The target is a DUF3077 domain-containing protein from Pseudomonadaceae: MTAPIKTAVCPIDTYDHLTQARQILHWVEAVNWAAQEAKKAGFEHRASSLVNLGQYLADDWANHFDCQAEQLANAHGLNK

The starting antibody Fv, numbered sequentially along each chain: VH: QVQLLESGAVLARPGTSVKISCKASGFNFTRYWIHWVKQRPGQGLEWIGGNKLKKGSTMYDPKFQGRVTITADTSTSTVFMELSSLRSEDTAVYYCARTLHLYFQYWGQGTLVTVSS VL: DIQMTQSPSSLSASVGDRVTITCKASQDVFIALSWYQQKPEKAPKSLIYYIDNLADGVPSRFSGSGSGTDYTLTISSLQPEDFATYYCLQFFGSSWTFGGGTKVEIK

Computed backbone of the complex, before any changes:
């Protein structure tokens, strides 16, 4: 197996990935906070739904970043 | 070149079951939620359920709970929806769709299921 | 149980008009709201996700806004090809719920 021709990592793409990750973490934090507030107020179904939303969001973006990491690894021969 | 290609139209009788398919290409479908959406003639869109194989998770709308089963065959990259105990109100077009970032990004072309006696 | 009230159910407008369509949720959906366009006998097409992000290939005349329970799809200058039915969609952690739809007719 031969590695593909390596390309330089673009600083703008790296900045965009980091800001995406930060934004997703802020959304997960906000959803988790809202779930805690709903639980304190006795709204159990809303609290459970908000936990599920946070899980869905985290799972979706984890998969997104996993796919991007896989592409980067393939381009630079990191996962033979 | 993500594509979802659904199975052909079906004519069924009340009380029976139908199983329709959604063949995925251009992506590893096991890593994504694949959902099913119902649309009766002249009516709006209604979510049925969805499945993500890698996560081992399935969700169903309560209106379909107990009558719908979503399965998949990884060797053919195909998702199935089986709807049992068919009624006349199940006559509809059924779409499969893939979600990304909390929206239905890609859709199949739809499968018409007609339930008549 | 999230209820979605999409309004109006139908409207007529002229080419070039600004059109607004609203969805009101019974509870805050955070970022989990998206908009779809459907033409007769075709599958829906995604327009907007995360409230205000344009899907790939969607013209800039489409925009989304809102927060909390109130959300709006805006077409800034209606074109003949925008004749369609529009749906909002929300996810509240356990189910996905479409709005009832808004049919847009061009005068």
């Amino acid at each position: 197996m031969t590695a593909p021709i390596k390309t330089a990592v673009c600083p703008i793409d790296t900045y965009d990935h980091l800001t995406q990750a930060r934004q997703i973490l802020h959304w997960v934090e906000a959803v988790n906070w809202a779930a805690q507030e709903a639980k304190k107020a006795g709204f159990e179904h809303r609290a459970s739904s908000l936990v599920n939303l946070g899980q869905y969001l985290a799972d979706d973006w984890a998969n997104h970043f996993d796919c991007q990491a896989e592409q980067l690894a393939n381009a630079h021969g990191l996962n033979k | 070149q993500v594509q979802l290609l659904e199975s052909g139209a079906v004519l069924a009788r009340p009380g029976t079951s139908v199983k329709i398919s959604c063949k995925a290409s251009g992506f590893n479908f096991t890593r994504y939620w694949i959902h099913w959406v119902k649309q009766r003639p002249g009516q709006g869109l209604e979510w049925i359920g969805g499945n993500k194989l890698k996560k081992g998770s399935t969700m169903y709308d309560p209106k379909f709970q107990g009558r719908v089963t979503i399965t998949a065959d990884t060797s053919t990259s195909t998702v199935f929806m089986e709807l049992s105990s068919l009624r006349s109100e199940d006559t509809a077009v059924y779409y499969c769709a893939r979600t990304l970032h909390l929206y239905f990004q890609y859709w199949g072309q739809g499968t018409l299921v007609t339930v008549s006696s | 149980d999230i209820q979605m009230t999409q309004s109006p159910s139908s409207l007529s407008a002229s080419v070039g008009d600004r059109v607004t369509i609203t969805c009101k949720a019974s509870q805050d959906v955070f970022i989990a709201l998206s908009w779809y366009q459907q033409k007769p006998e075709k599958a829906p097409k995604s327009l907007i996700y995360y409230i205000d992000n344009l899907a790939d290939g969607v013209p800039s005349r489409f925009s989304g806004s809102g927060s909390g329970t109130d959300y709006t799809l805006t077409i800034s200058s209606l074109q003949p090809e925008d004749f369609a039915t529009y749906y909002c969609l929300q996810f509240f952690g356990s189910s996905w719920t479409f709005g009832g739809g808004t049919k847009v007719e061009i005068k």

Every structure and outcome here reflects how a prediction model sees the interface, and none is a laboratory measurement.

The first design changes VH Arg31 to Asn and VH Lys55 to Arg. Arg31 hydrogen-bonds to target Asn63 and forms salt bridges with Asp66 and Glu70, while Lys55 rests against target Asp59. The design underperforms in silico. Arg55 gains a salt bridge to Asp59, but Asn31, though still touching Asn63, loses the acidic partners. Giving up a long cationic side chain beside that acidic patch may be the greater cost.

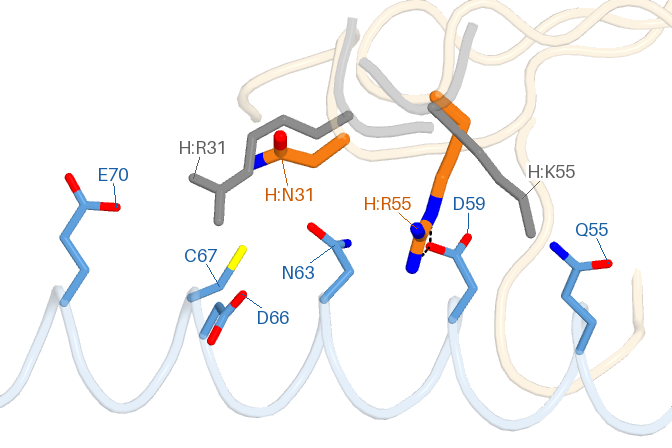
VH Arg31 to Asn and VH Lys55 to Arg near target Asp59, Asn63, Asp66 and Glu70, with old side chains gray, new ones orange and target residues blue. Dashes in these pictures mark polar contacts in a single prediction; the text goes by what most predictions agree on, which may be fewer bonds.

Next, VH Leu102 goes to Lys and VL Gly93 to Asn. The leucine packs against target Leu53 and Tyr56, and the glycine backbone hydrogen-bonds to target Asn52. By the model, this design is far less likely to bind. It cannot be placed on the target with confidence. Burying a charge in a hydrophobic patch or crowding the glycine's position could each be responsible.

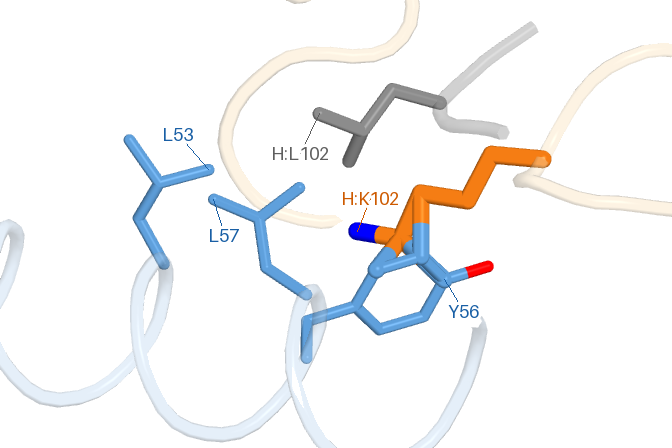
VH Leu102 to Lys, with target Leu53, Tyr56 and Leu57.

VH His35 to Gln is paired with VL Phe30 to Thr. His35 only grazes target Tyr56, whereas Phe30 covers target Ala30, Val31, Ala34 and Leu50. The result is inferior by the score. Gln35 remains marginal, and Thr30 trades the phenylalanine's contacts for target Leu53. Threonine is probably too small to cover this nonpolar surface.

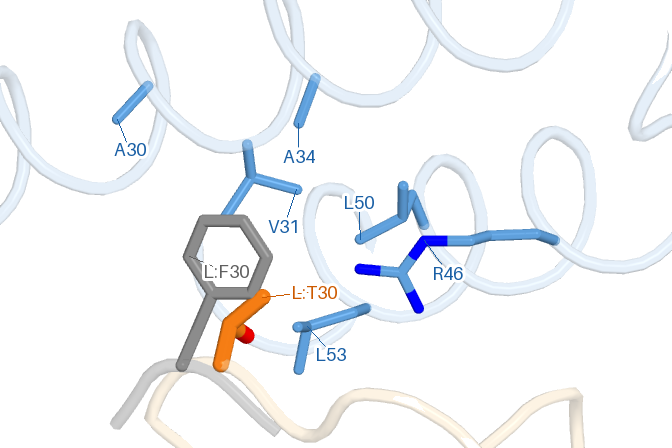
VL Phe30 to Thr, with target Ala30, Val31, Ala34, Leu50 and Leu53.

VL Ser94, which has no lasting contact with the target, becomes Val. Predicted binding is about the same, and the starting Fv remains the working design. Val94 brushes target Ser49 and Asn52, while VL Phe92 loses a backbone hydrogen bond to Ser49. So light a touch apparently adds little.

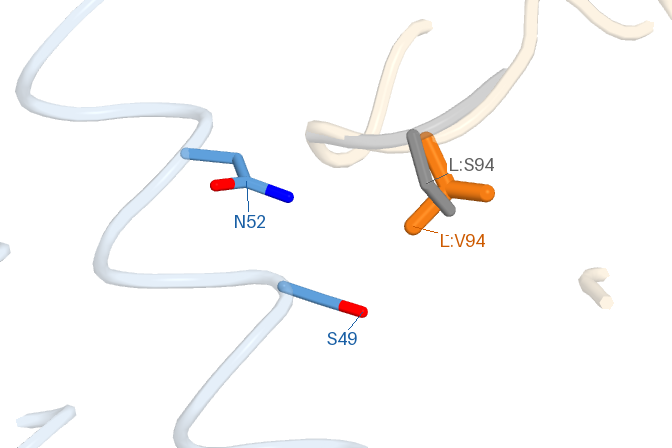
VL Ser94 to Val, with target Ser49 and Asn52.

In CDR-H3, VH Leu100 goes to Gln and VH Leu102 to Pro. Leu100 hardly reaches target Asp60, while Leu102 lies on target Leu53 and Tyr56. A weaker binder is expected. Gln100 skims Asp60 and His64 of the target, and Pro102 meets Tyr56, Leu57 and Asp60 but leaves Leu53. Proline's short, rigid ring may both reshape the loop and fill the hydrophobic site less well.

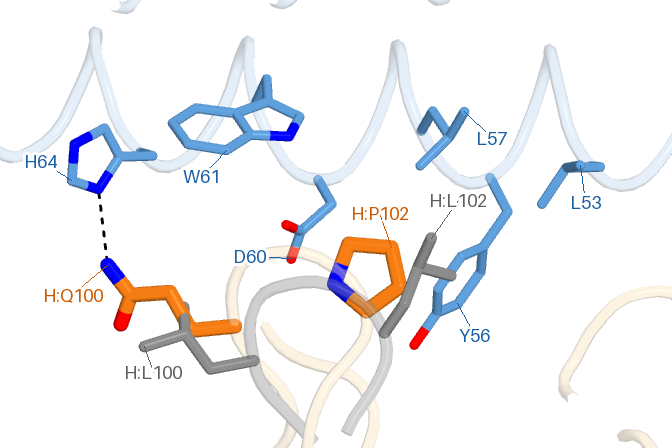
VH Leu102 to Pro and VH Leu100 to Gln, with target Leu53, Tyr56, Leu57, Asp60 and His64.

The next replacements are VH Lys55 to His and VH His101 to Ser. Lys55 touches target Asp59. His101 hydrogen-bonds to target Asp60 through backbone and side chain, and packs against Trp61 and His64. This design is less likely to bind, by the model. His55 adds a hydrogen bond to Asp59, but Ser101 keeps only the Trp61 contact. The loss of a ring that supplies both polar bonding and packing is the likelier cause.

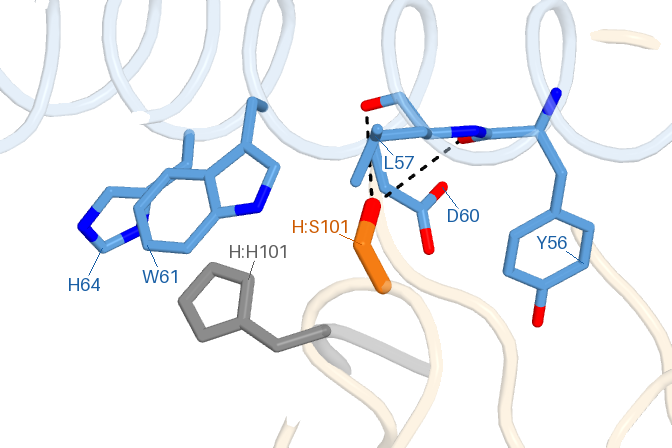
VH His101 to Ser, with target Asp60, Trp61 and His64.

VL Gly93 to Pro alters only the residue whose backbone bonds to target Asn52. The design underperforms badly in silico. No reliable bound arrangement emerges. Proline adds bulk, restricts the backbone and lacks an amide hydrogen, any of which could upset a close approach to the target helix.

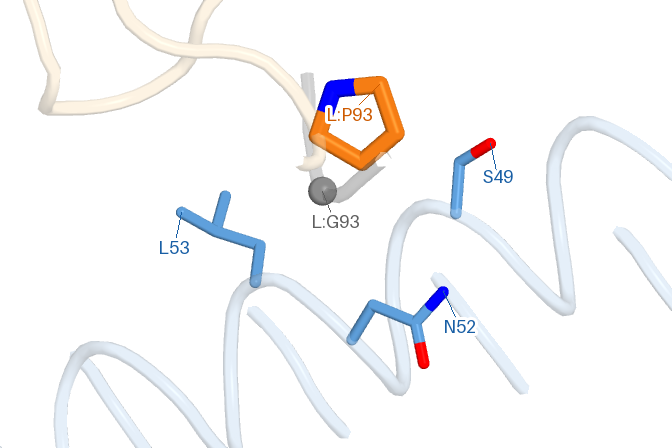
VL Gly93 to Pro, with target Ser49, Asn52 and Leu53.

VH Tyr32 to Glu comes with VL Tyr50 to Trp. Tyr32 lightly touches target Asn63 and Cys67, while Tyr50 packs against target Trp27 and Trp61 and hydrogen-bonds to the latter. By the score, the pair is inferior. Glu32 bonds to Asn63, and Trp50 keeps the aromatic packing and reaches target Ile24, but the hydrogen bond to Trp61 is gone. That loss may matter, as may bringing a negative charge toward an acidic stretch of the target.

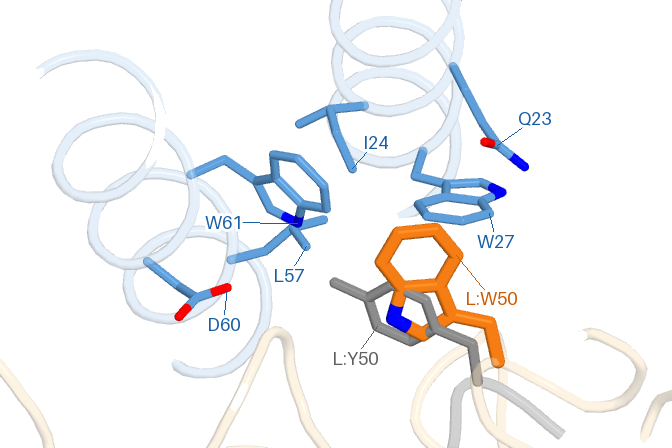
VL Tyr50 to Trp, with target Ile24, Trp27 and Trp61.

Another design takes VL Ile31 to Val and VL Gly93 to Tyr. Ile31 sits against target Trp27 and Leu57, and Gly93 bonds to target Asn52. It is expected to be a much weaker binder. The model finds no convincing placement, as happened with Asn and Pro at VL 93. Such different side chains sharing an outcome suggests that the site needs glycine's small size or backbone freedom, though Val31 may contribute.

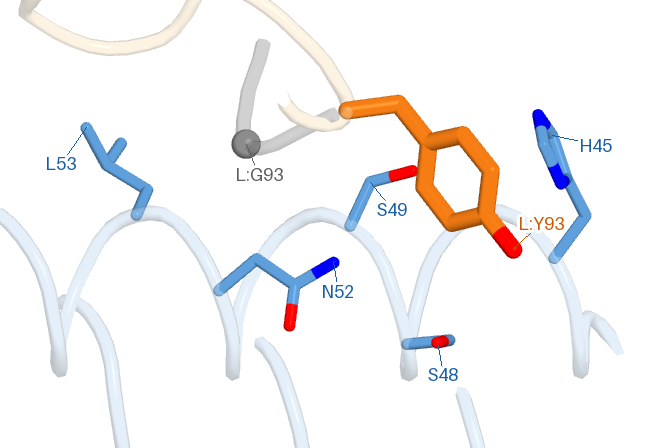
VL Gly93 to Tyr, with target Ser49, Asn52 and Leu53.

VH Leu100, in faint contact with target Asp60, now goes to Gln by itself. This outperforms the starting Fv in silico and becomes the working design. Gln100 hydrogen-bonds to target His64, and an amide plausibly suits this polar edge better than leucine does. The earlier setback with Gln100 and Pro102 together therefore points to the proline.

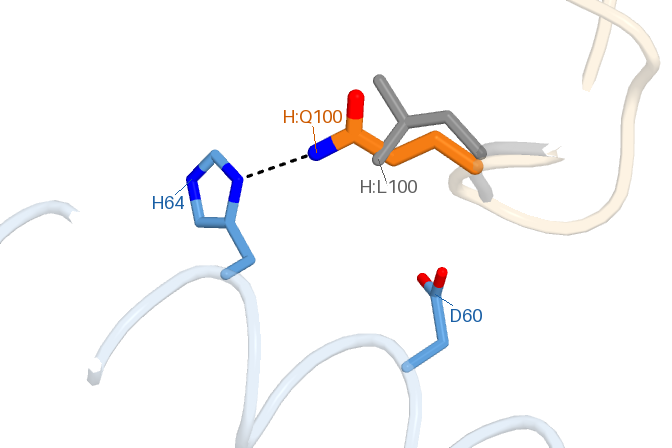
VH Leu100 to Gln, with target Asp60 and His64.

On that background, VH Trp33 goes to Arg and VH Thr99 to Asp. Trp33 packs against target Tyr56, and Thr99 hydrogen-bonds to it. The model rates this design more likely to bind, and both replacements are carried forward. Arg33 still lies against Tyr56 and adds a salt bridge to target Asp59. Asp99 keeps the hydrogen bond and also packs on the tyrosine, while the VH Leu102 backbone gains a bond to it. Closer engagement of Tyr56 and Asp59 seems to outweigh the costs: Asp99 sits near the like-charged target Asp60, VH Gln100 loses its bond to target His64, and VH Arg31 its bridge to target Asp66.

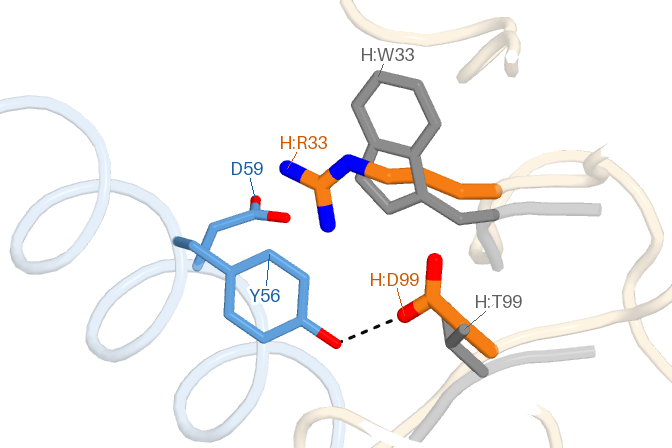
VH Trp33 to Arg and VH Thr99 to Asp, with target Tyr56 and Asp59.

VH Tyr103 to Arg is then combined with VL Ser94 to Val. Tyr103 has no consistent target contact, and Ser94 now just reaches target Ser49. The combination is superior by the score and becomes the working design. Val94 packs against Ser49, Arg103 grazes target Tyr56, and the VH His101 backbone gains a bond to Tyr56, although VH Lys52 and Lys55 lose salt bridges to target Asp59. These shifts do not clearly explain the gain. Val94 alone was neutral on the starting Fv, so Arg103 or the altered background may be involved.

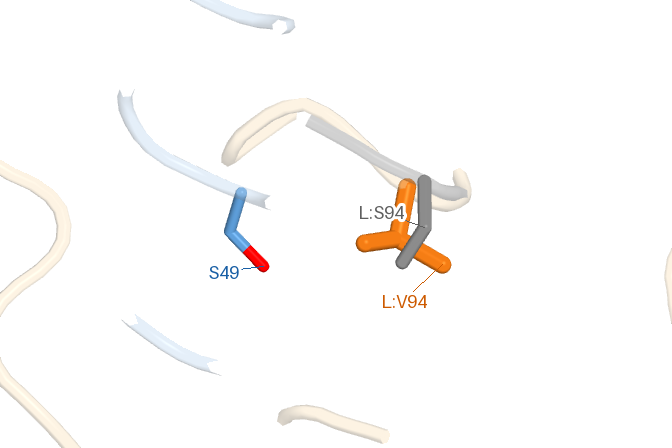
VL Ser94 to Val, with target Ser49.

The following design changes VL Ile31 to Trp and VL Phe92 to Leu. Ile31 contacts target Trp27 and Leu57, and Phe92 spans target Arg46, Ser49, Leu50 and Leu53. It underperforms the working design in silico. Trp31 keeps Trp27 but exchanges Leu57 for target Val31, and Leu92 no longer reaches Arg46. Both remain hydrophobic, so shape is the probable issue.

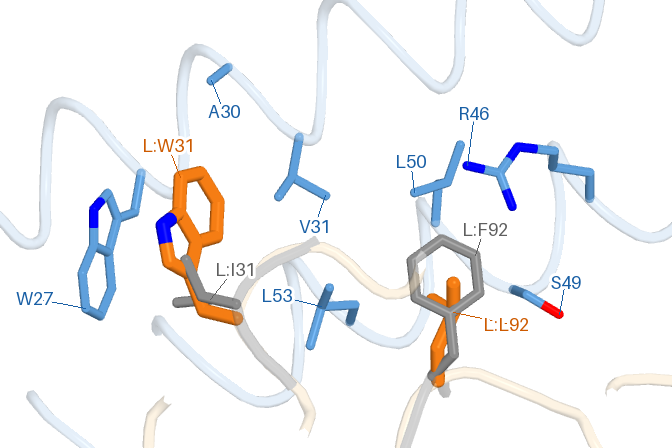
VL Phe92 to Leu and VL Ile31 to Trp, with target Trp27, Val31, Arg46, Ser49, Leu50 and Leu53.

VL Phe30, which now rests on target Trp27 and Val31, is changed to Leu. The expectation is a weaker binder. Leu30 settles on target Leu50 and Leu53 instead, and the VH His101 backbone bond to target Tyr56 disappears. This lone replacement suggests that the site prefers the reach and flat face of an aromatic ring.

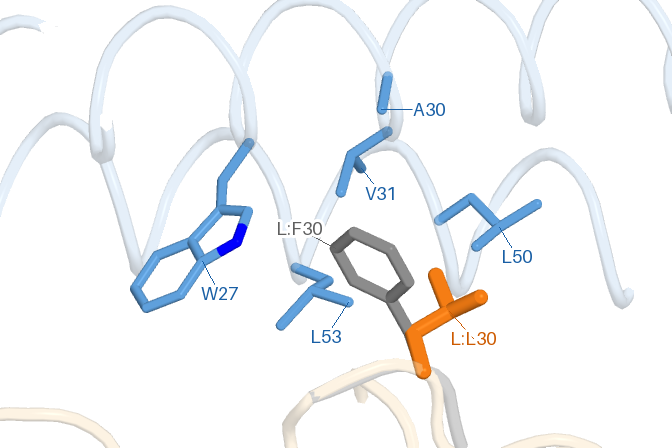
VL Phe30 to Leu, with target Trp27, Val31, Leu50 and Leu53.

VL Phe30 to Ser is tried with VL Val94 to Ile, replacing residues that touch target Trp27 and Val31, and target Ser49, respectively. The design is less likely to bind, by the model. Ser30 scarcely reaches target Leu53, and Ile94 makes no steady contact. A new salt bridge from VL Asp28 to target Arg46 apparently cannot make up for the lost packing.

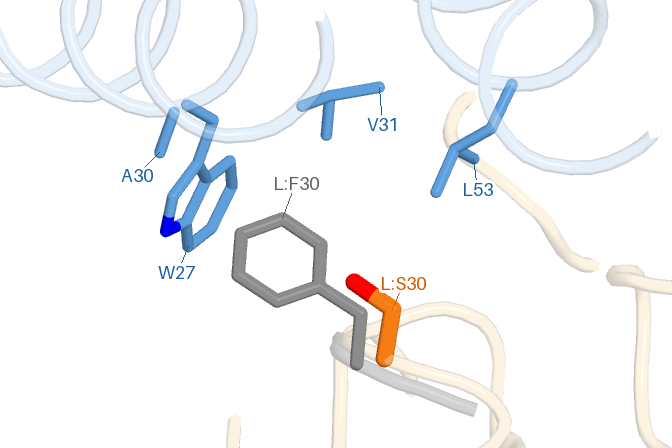
VL Phe30 to Ser, with target Trp27, Val31 and Leu53.

VL Phe30 to Leu is also paired with VL Tyr50 to Ser. Both original rings pack against target Trp27, with Phe30 also on Val31 and Tyr50 packed and bonded to Trp61. This design is far inferior by the score. Leu30 touches only target Leu50, and Ser50 falls out of contact. Since Leu30 alone cost less, the further drop likely comes from losing the tyrosine's ring and hydroxyl.

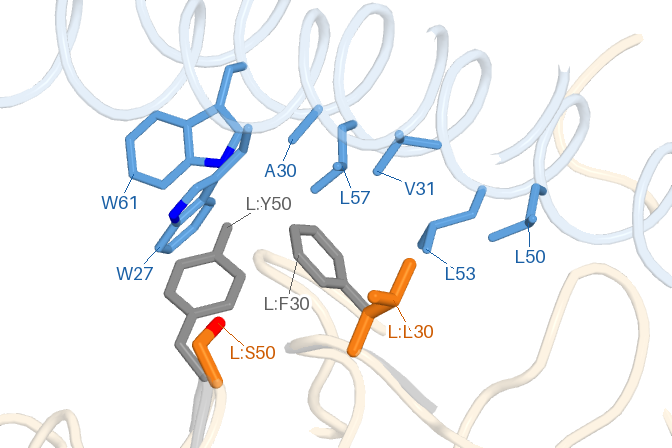
VL Phe30 to Leu and VL Tyr50 to Ser, with target Trp27, Val31, Leu50 and Trp61.

The best design overall carries VH Trp33 to Arg, Thr99 to Asp, Leu100 to Gln and Tyr103 to Arg, together with VL Ser94 to Val. It is expected to be a much stronger binder than the starting Fv, and its interface is predicted with confidence.

Its sequence is: VH: QVQLLESGAVLARPGTSVKISCKASGFNFTRYRIHWVKQRPGQGLEWIGGNKLKKGSTMYDPKFQGRVTITADTSTSTVFMELSSLRSEDTAVYYCARDQHLRFQYWGQGTLVTVSS VL: DIQMTQSPSSLSASVGDRVTITCKASQDVFIALSWYQQKPEKAPKSLIYYIDNLADGVPSRFSGSGSGTDYTLTISSLQPEDFATYYCLQFFGVSWTFGGGTKVEIK

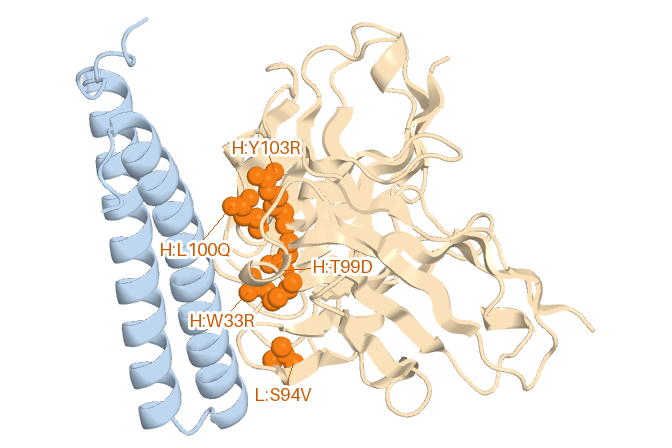
The final complex, with the target pale blue, the binder pale orange and side chains that differ from the start as orange spheres.

Against this helical target, the predictions favor hydrophobic packing on one side of the site and polar, often cationic, partners on the other. Target Trp27, Val31, Leu57 and Trp61 are best met by VL Phe30, Ile31 and Tyr50, and the surface around target Leu53 by VL Phe92 and VH Leu102. Glycine is favored at VL 93, against target Asn52. Target Tyr56 is the hub, taking packing and hydrogen bonds from CDR-H3. Along the acidic stretch, the favored designs place VH Arg33 at target Asp59, VH His101 at Asp60 and VH Arg31 at Asn63 and Glu70, with a polar Gln at VH 100. The predictions disfavor any tested side chain at VL 93, smaller residues at VL 30, VL 50 or VH 101, and charge or proline at VH 102, although some of these were seen only in pairs.